The target is a DNA-binding protein from Mycobacterium sp.

Target sequence: MQKALAPEISTWPEENPQLIGSKCASCSAVVFPRQDRCPHCSAGGMSEVKLPRKGTLVAWTTQGFAPGAPYIGPAGKDFVPFGVGLVQLDDVVRVEARLTESDPEKLKWGMDVELTMIPFATDAEGNEIITFAFQPA

Starting minibinder: GRTLSAEALDGWTVELDPDDPNRANIYDEDDELVMFINVEDDVTFDLSSERRKLLGIGPLDPTFTVDADEDTITVVIRLAQ

Computed backbone of the complex, before any changes:
């Protein structure tokens, strides 16, 4: 069975999943993930908004060793390096996310990327855990 | 180009990429590239952020903080507290 790592942050398993953020009624700032107060103007009028699926890569790094909890994937010699990037979604918000590409020769500033859902780990009950990532478009 | 400001662990090396002013390369004690960081603009990567848990990844040990602006890339690598 597949389970979302964080079901509150996306519309998955709906078709064509989208990340879910907040938009401030007072200043129109958009943030991810959802929150009750606007970090730009401190107002409390935040509404739910579905975020665009496509964006551009504006910063990235590759992780060469396993992180700490809640990471439950391969570790030690079985660790597979992965990319983490900062993705600009239209002109509205930047989102930190895993990248499906980690090769420094293939990752470029400004490249087009799109949201994808990837298997991340298997929990103790045998469920496949799904998280969001961005893949080259 | 940009100026690199780095604080790293013993035996670790942080260098600006000779061909890309927006990339810092991080090597371990065996000169293996263990991380590279590409930033274009005024950005902060806080690899100890609680938001990373939504991605299924916790804080790293060692930890990495990267800040960049048009003139400087700052990389701090330290043991987890």
């Amino acid at each position: 069975m597949q389970k979302a790592l964080a079901p509150e942050i996306s519309t998955w398993p709906e078709e064509n999943p989208q990340l879910i953020g907040s938009k401030c009624a007072s200043c129109s700032a958009v943030v991810f993930p959802r929150q009750d107060r606007c970090p730009h103007c401190s107002a409390g009028g935040m509404s739910e908004v579905k975020l665009p699926r496509k964006g551009t890569l504006v910063a990235w790094t590759t992780q060469g060793f396993a992180p700490g909890a809640p990471y439950i994937g391969p570790a030690g010699k079985d660790f597979v390096p992965f990319g983490v990037g900062l993705v600009q979604l239209d002109d509205v918000v930047r989102v930190e996310a895993r990248l499906t590409e980690s090769d420094p020769e293939k990752l470029k500033w400004g490249m087009d990327v799109e949201l994808t859902m990837i298997p991340f780990a298997t929990d103790a009950e045998g469920n496949e855990i799904i998280t969001f990532a961005f893949q080259p478009a | 180009g940009r100026t690199l400001s780095a604080e790293a662990l013993d035996g670790w090396t942080v260098e600006l990429d000779p061909d890309d002013p927006n990339r810092a390369n991080i090597y371990d004690e065996d000169d293996e590239l263990v991380m590279f960081i590409n930033v274009e603009d005024d950005v902060t990567f806080d690899l100890s952020s609680e938001r990373r848990k939504l991605l299924g990844i916790g804080p790293l040990d060692p930890t990495f903080t990267v800040d960049a602006d048009e003139d400087t890339i700052t990389v701090v690598i330290r043991l987890a507290q």

All structures here are computer models, and every effect on binding is predicted from them rather than measured.

## Variant 1: L47->S and T65->S

Once L47->S and T65->S are in the binder, predicted affinity is about the same. Loop residue L47 only grazes the target's T61 and E96, and serine still brushes E96. Position 65 has no lasting target contact either way, so there seems little to lose. The starting design stays.

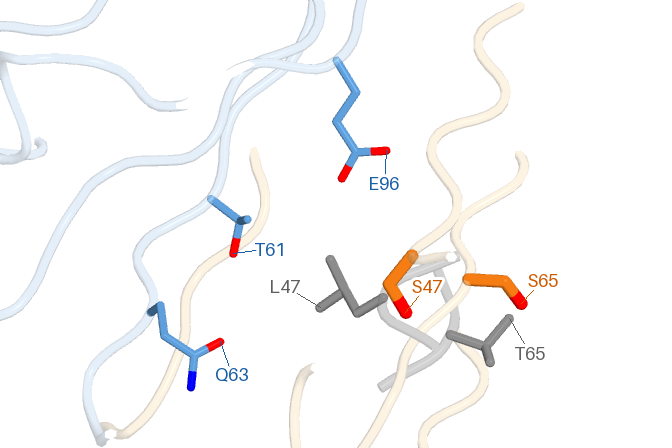
L47->S and T65->S with target T61, Q63 and E96; in close-ups, old side chains are gray, new ones orange and target residues blue. Here and below, any dashes link polar atoms that lie close in one sampled model; a bond that most other predictions lack is treated as absent in the text.

## Variant 2: D42->K and L60->Q

With D42->K and L60->Q in place, the binder is predicted to roughly match the starting design. In the binder's loops, K42 makes a backbone hydrogen bond to target R94, which D42 only skims, while Q60 gives up leucine's packing against target F65. These effects may cancel, or both may be minor. Neither change is kept.

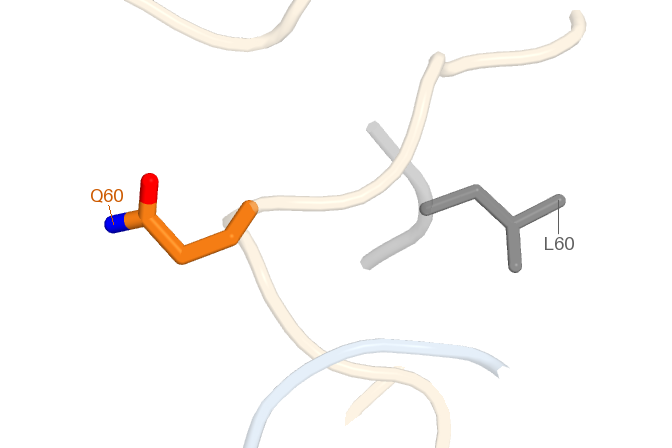
L60->Q, with the old binder laid onto the new pose and no target residue close enough to draw.

## Variant 3: K53->E

Relative to the starting design, K53->E gives an equivalent binder in the model. On the binder's first helix, K53 rests against target P70, whereas glutamate just brushes P70 and L5. Neither that packing nor the positive charge seems to matter much, and lysine stays.

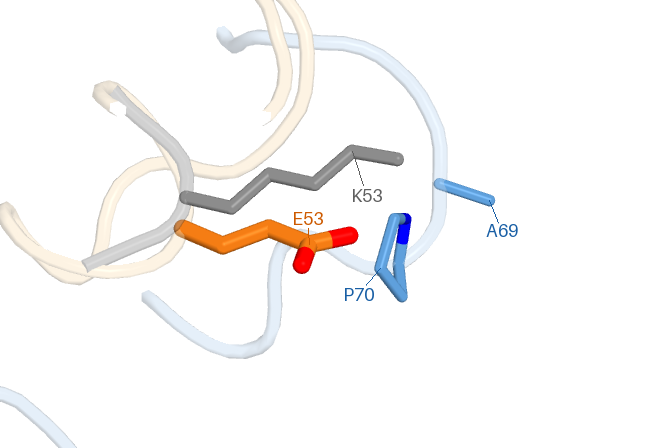
K53->E with target A69 and P70.

## Variant 4: F45->W

Once F45->W is in the sequence, affinity is predicted to be higher. From the binder's fifth strand, F45 lies against target A59, W60, G85 and L86. Tryptophan keeps all of these and also reaches T61, V84 and E96. The larger indole ring probably covers this mostly nonpolar patch of sheet more fully. This becomes the best design so far.

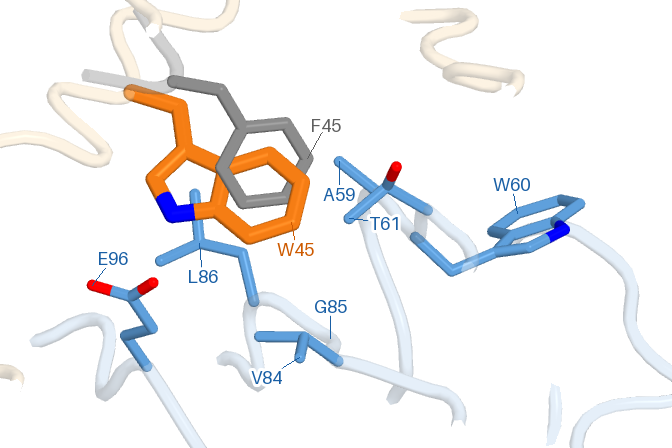
F45->W with target A59, W60, T61, V84, G85, L86 and E96.

## Variant 5: V43->F

With V43->F in place, the modelled binder underperforms the best design so far. Also on the fifth strand, V43 sits lightly against target V58, A59, L86 and R94. Phenylalanine presses more firmly on A59 and L86, and binder L60 picks up target Q63. However, the binder's helix loses contacts: L54 with target I9 and T131, and L55 with A97. The bulky ring may shift how the binder sits, so valine stays.

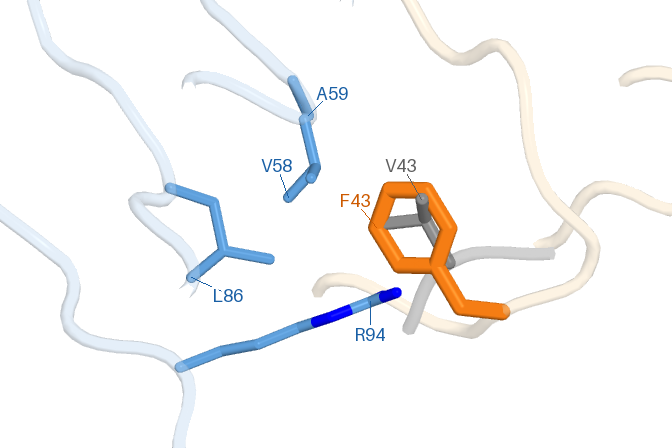
V43->F with target V58, A59, L86 and R94.

## Variant 6: V43->T

Relative to the best design so far, V43->T leaves predicted binding about the same. Threonine, shaped much like valine, keeps light contact with target A59, L86 and R94, and binder F36 gains packing against target W60. Together with the phenylalanine result, this suggests that size matters more than polarity here. The change is not kept.

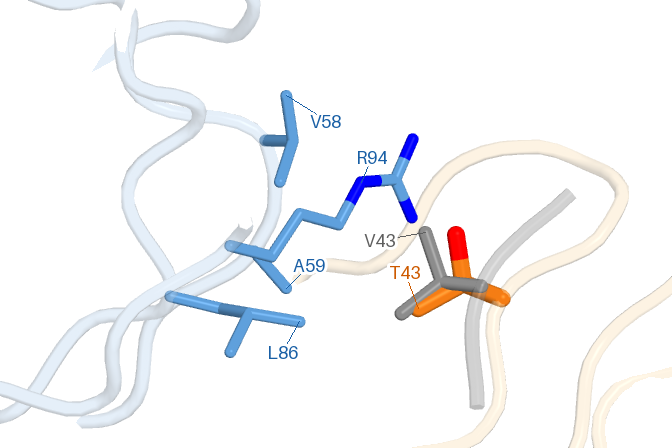
V43->T with target V58, A59, L86 and R94.

## Variant 7: R52->K

Once R52->K is introduced, computed affinity is essentially unchanged. R52, in the binder's helix, lies against target E96 and forms a salt bridge with it, while lysine finds no lasting partner. Binder L54 also loses its backbone hydrogen bond to target T131, and L60 gains contact with target Q63. The salt bridge appears dispensable, though arginine is retained.

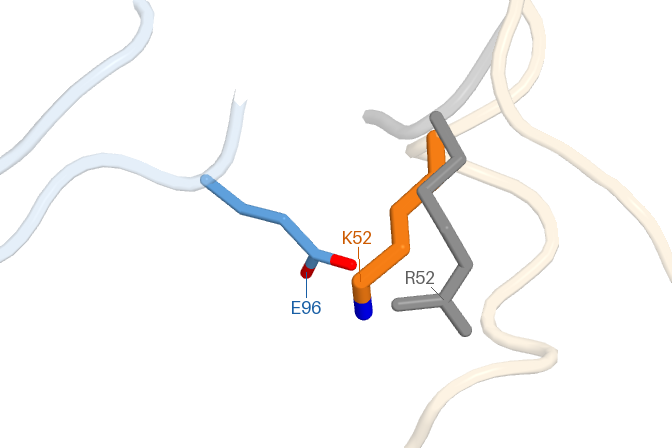
R52->K with target E96.

## Variant 8: E40->W and W45->Y

With E40->W and W45->Y in place, the binder is predicted to fall far below the best design so far. Binder E40 normally rests against target W109, and W45 spans the patch around target A59 and L86. The variant has no reliable modelled placement, so its contacts cannot be read. Tyrosine could put a hydroxyl against nonpolar surface, or tryptophan could crowd the loop; the pair cannot tell us which. Both are dropped.

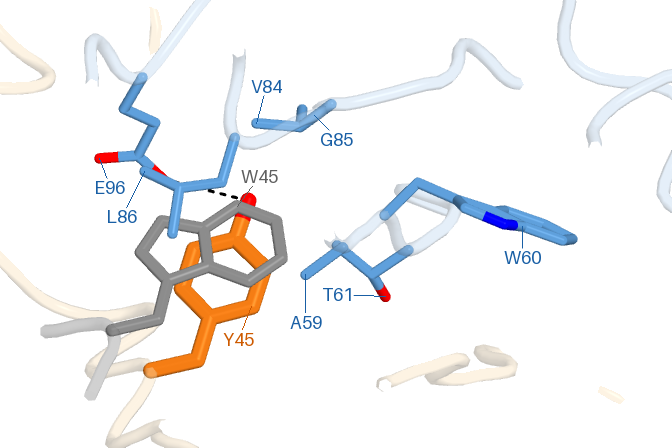
W45->Y with target A59, W60, T61, V84, G85, L86 and E96.

## Variant 9: D41->Y and W45->Q

Relative to the best design so far, D41->Y with W45->Q makes a far poorer predicted binder, again without a trustworthy docking position. Binder loop residue D41 only grazes target W109, whereas W45 covers a broad surface that a flexible, polar glutamine is unlikely to match. That makes W45->Q the likelier cause, although it is not isolated. Neither change is kept.

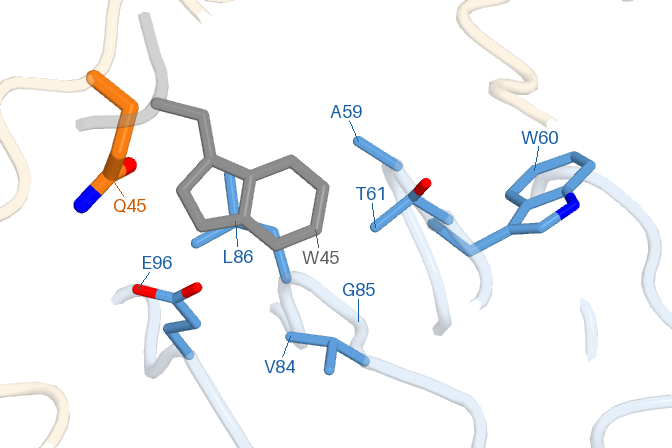
W45->Q with target A59, W60, T61, V84, G85, L86 and E96.

## Variant 10: M35->S

Once M35->S is in the sequence, affinity is expected to be lower. M35 is on the binder's fourth strand, which pairs with the target strand around T62. Serine replaces methionine's packing against target T61 with a hydrogen bond. Binder F36 and L60 gain contacts with target W60 and Q63 respectively, but F36 loses its main-chain hydrogen bond to T62. The longer, nonpolar side chain may help keep the strands paired, and methionine stays.

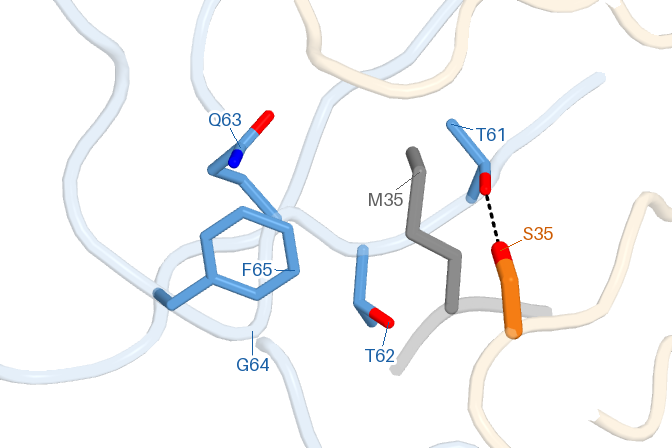
M35->S with target T61, T62, Q63, G64 and F65.

## Variant 11: P62->Q

With P62->Q in place, the binder is predicted to trail the best design so far. The binder's P62 sits against the ring of target F65, which glutamine hardly reaches, and the main-chain bond between binder F36 and target T62 again disappears. Proline probably both stiffens this loop and offers a compact face to the aromatic ring. It is retained.

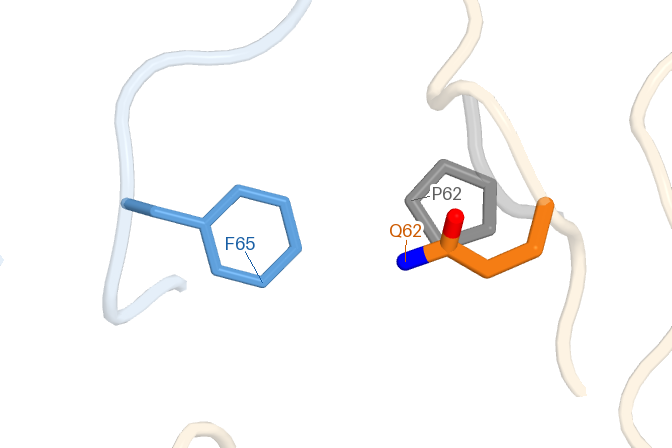
P62->Q with target F65.

## Variant 12: W45->N

Relative to the best design so far, W45->N makes a far weaker binder in the prediction, with no dependable placement on the target. This time position 45 changes alone. A short, polar asparagine presumably cannot replace the indole's broad contact with target A59, W60, V84 and L86. Tryptophan stays.

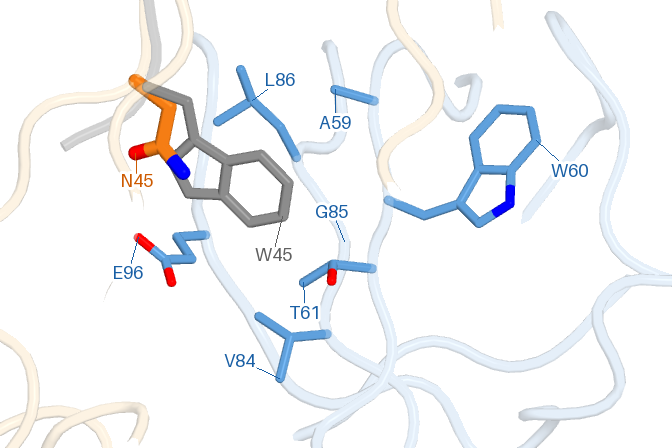
W45->N with target A59, W60, T61, V84, G85, L86 and E96.

## Variant 13: I37->R and P62->W

Once I37->R and P62->W are in the sequence, predicted affinity is far lower, and the model cannot place the binder convincingly. I37, on the binder's pairing strand, lightly contacts target W60 and T61, while P62 meets target F65. A long, charged arginine could disturb the pairing, and tryptophan removes a proline that already seems useful. Either or both could be responsible, and both are dropped.

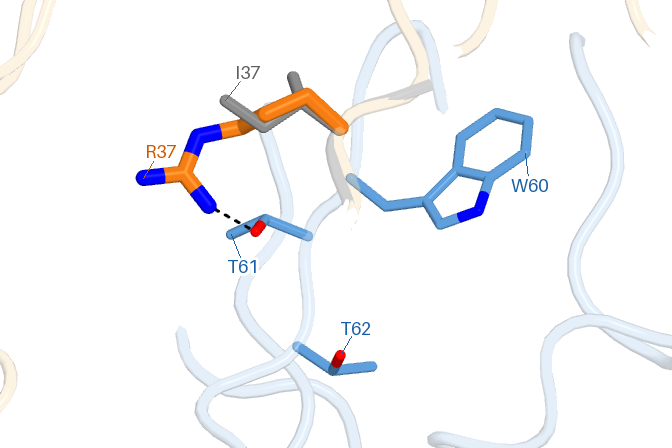
I37->R with target W60, T61 and T62.

## Variant 14: F36->I and I57->L

With F36->I and I57->L in place, the binder is predicted to outbind the best design so far. I36 keeps the packing and main-chain pairing with target T62, but loses phenylalanine's contact with P104 and the backbone bond to T61. In the loop after the binder's helix, L57 reaches target Y71 as well as F82, which I57 already contacts. Binder R23 gains a salt bridge to target E105, and binder I37 and L47 settle against T61.

Isoleucine suits a strand, and leucine may fit the aromatic surface better, but the credit cannot be divided. Both changes are carried forward.

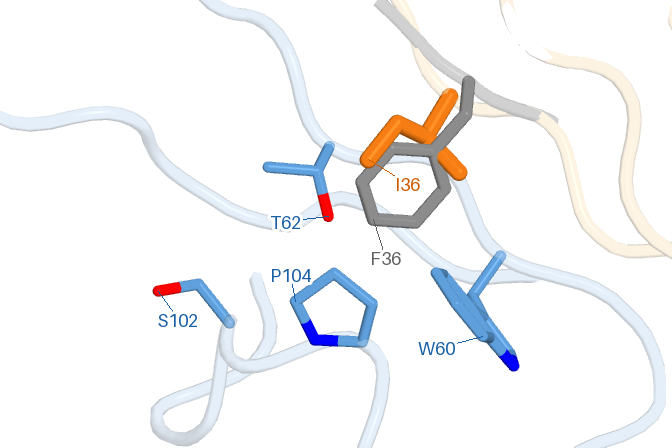
F36->I with target W60, T62, S102 and P104.

## Variant 15: R23->Y and R51->Y

Relative to the best design so far, R23->Y with R51->Y gives a poorer predicted binder. On the binder's third strand, position 23 trades a salt bridge to target E105 and a hydrogen bond to the P104 backbone for packing against W60. In the helix, position 51 trades its salt bridge to target E96 for packing against F32 and E96 and a hydrogen bond to the E96 backbone.

Elsewhere, binder I36 and N38 gain hydrogen bonds, while M35, I37 and D42 lose contacts. Removing positive charge near the target's glutamates may outweigh the gains, though neither change is tested alone. Both arginines stay.

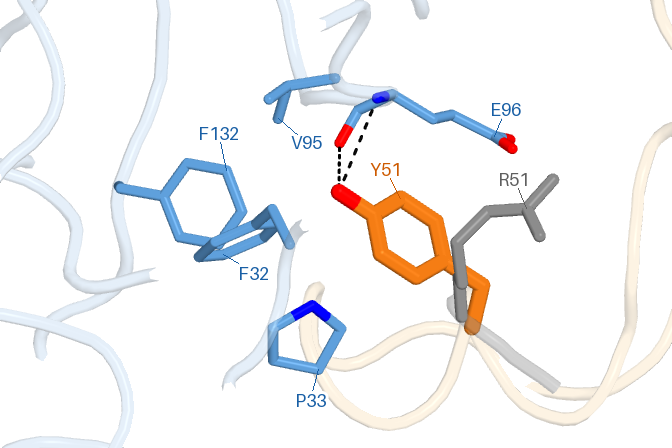
R51->Y with target F32, P33, V95, E96 and F132.

## Variant 16: E40->P and S48->T

Once E40->P and S48->T are in the sequence, affinity is predicted to be higher. Binder E40 contacts only target W109, whereas proline lies against both W60 and W109. Loop position 48 has no lasting target contact before or after. Binder I36 regains its backbone bond to target T61, and binder R51 and L54 gain packing against E96 and F32 respectively. The R23 salt bridge and some packing by binder M35 and I37 are lost.

A rigid, nonpolar proline against tryptophan rings is a plausible explanation, though threonine could contribute indirectly. Both changes are kept.

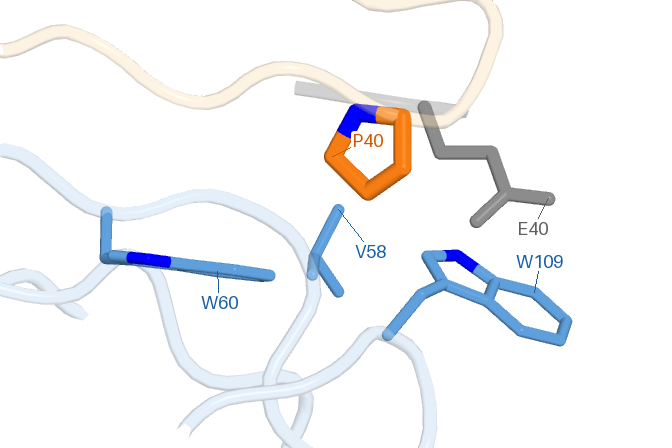
E40->P with target V58, W60 and W109.

## The best design and what the target favors

The best design carries F36->I, E40->P, F45->W, S48->T and I57->L. It is predicted to bind far better than the starting design, with a confidently modelled interface.

Its sequence: GRTLSAEALDGWTVELDPDDPNRANIYDEDDELVMIINVPDDVTWDLTSERRKLLGLGPLDPTFTVDADEDTITVVIRLAQ

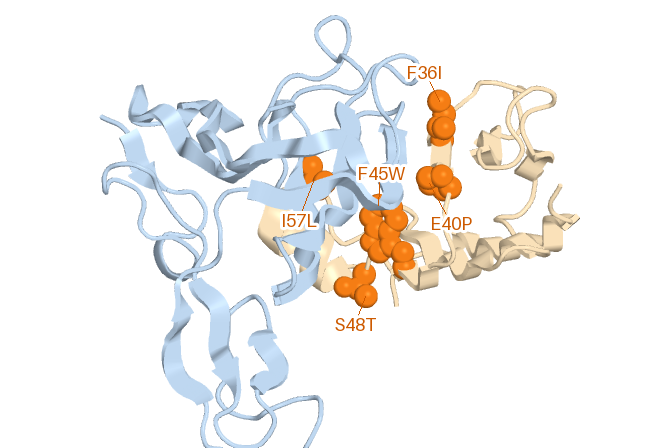
The whole final complex, with the target pale blue, the binder pale orange and side chains that differ from the start as orange spheres.

The predictions favor a binder that pairs a strand with the target and surrounds it with nonpolar packing. Binder V34, I36 and N38 make main-chain hydrogen bonds to target G64, T62 and W60 respectively. Beside them, the patch around target A59, V84 and L86 calls for a large aromatic at binder position 45, with tryptophan the best of those tried.

The models also favor keeping binder P62 against target F65 and methionine at 35, with a small side chain at 43. Binder L54 and L55 supply nonpolar cover for target I9, F32, P33, A97 and F132, although neither is varied. Proline at 40, isoleucine at 36 and leucine at 57 look favorable, but each comes from a paired change.

The predictions argue against a small polar residue at binder position 45 or 35, a bulky ring at 43, replacing P62, and swapping both R23 and R51 for tyrosine. Binder positions 42, 47, 52, 53, 60 and 65 appear tolerant of the changes tried.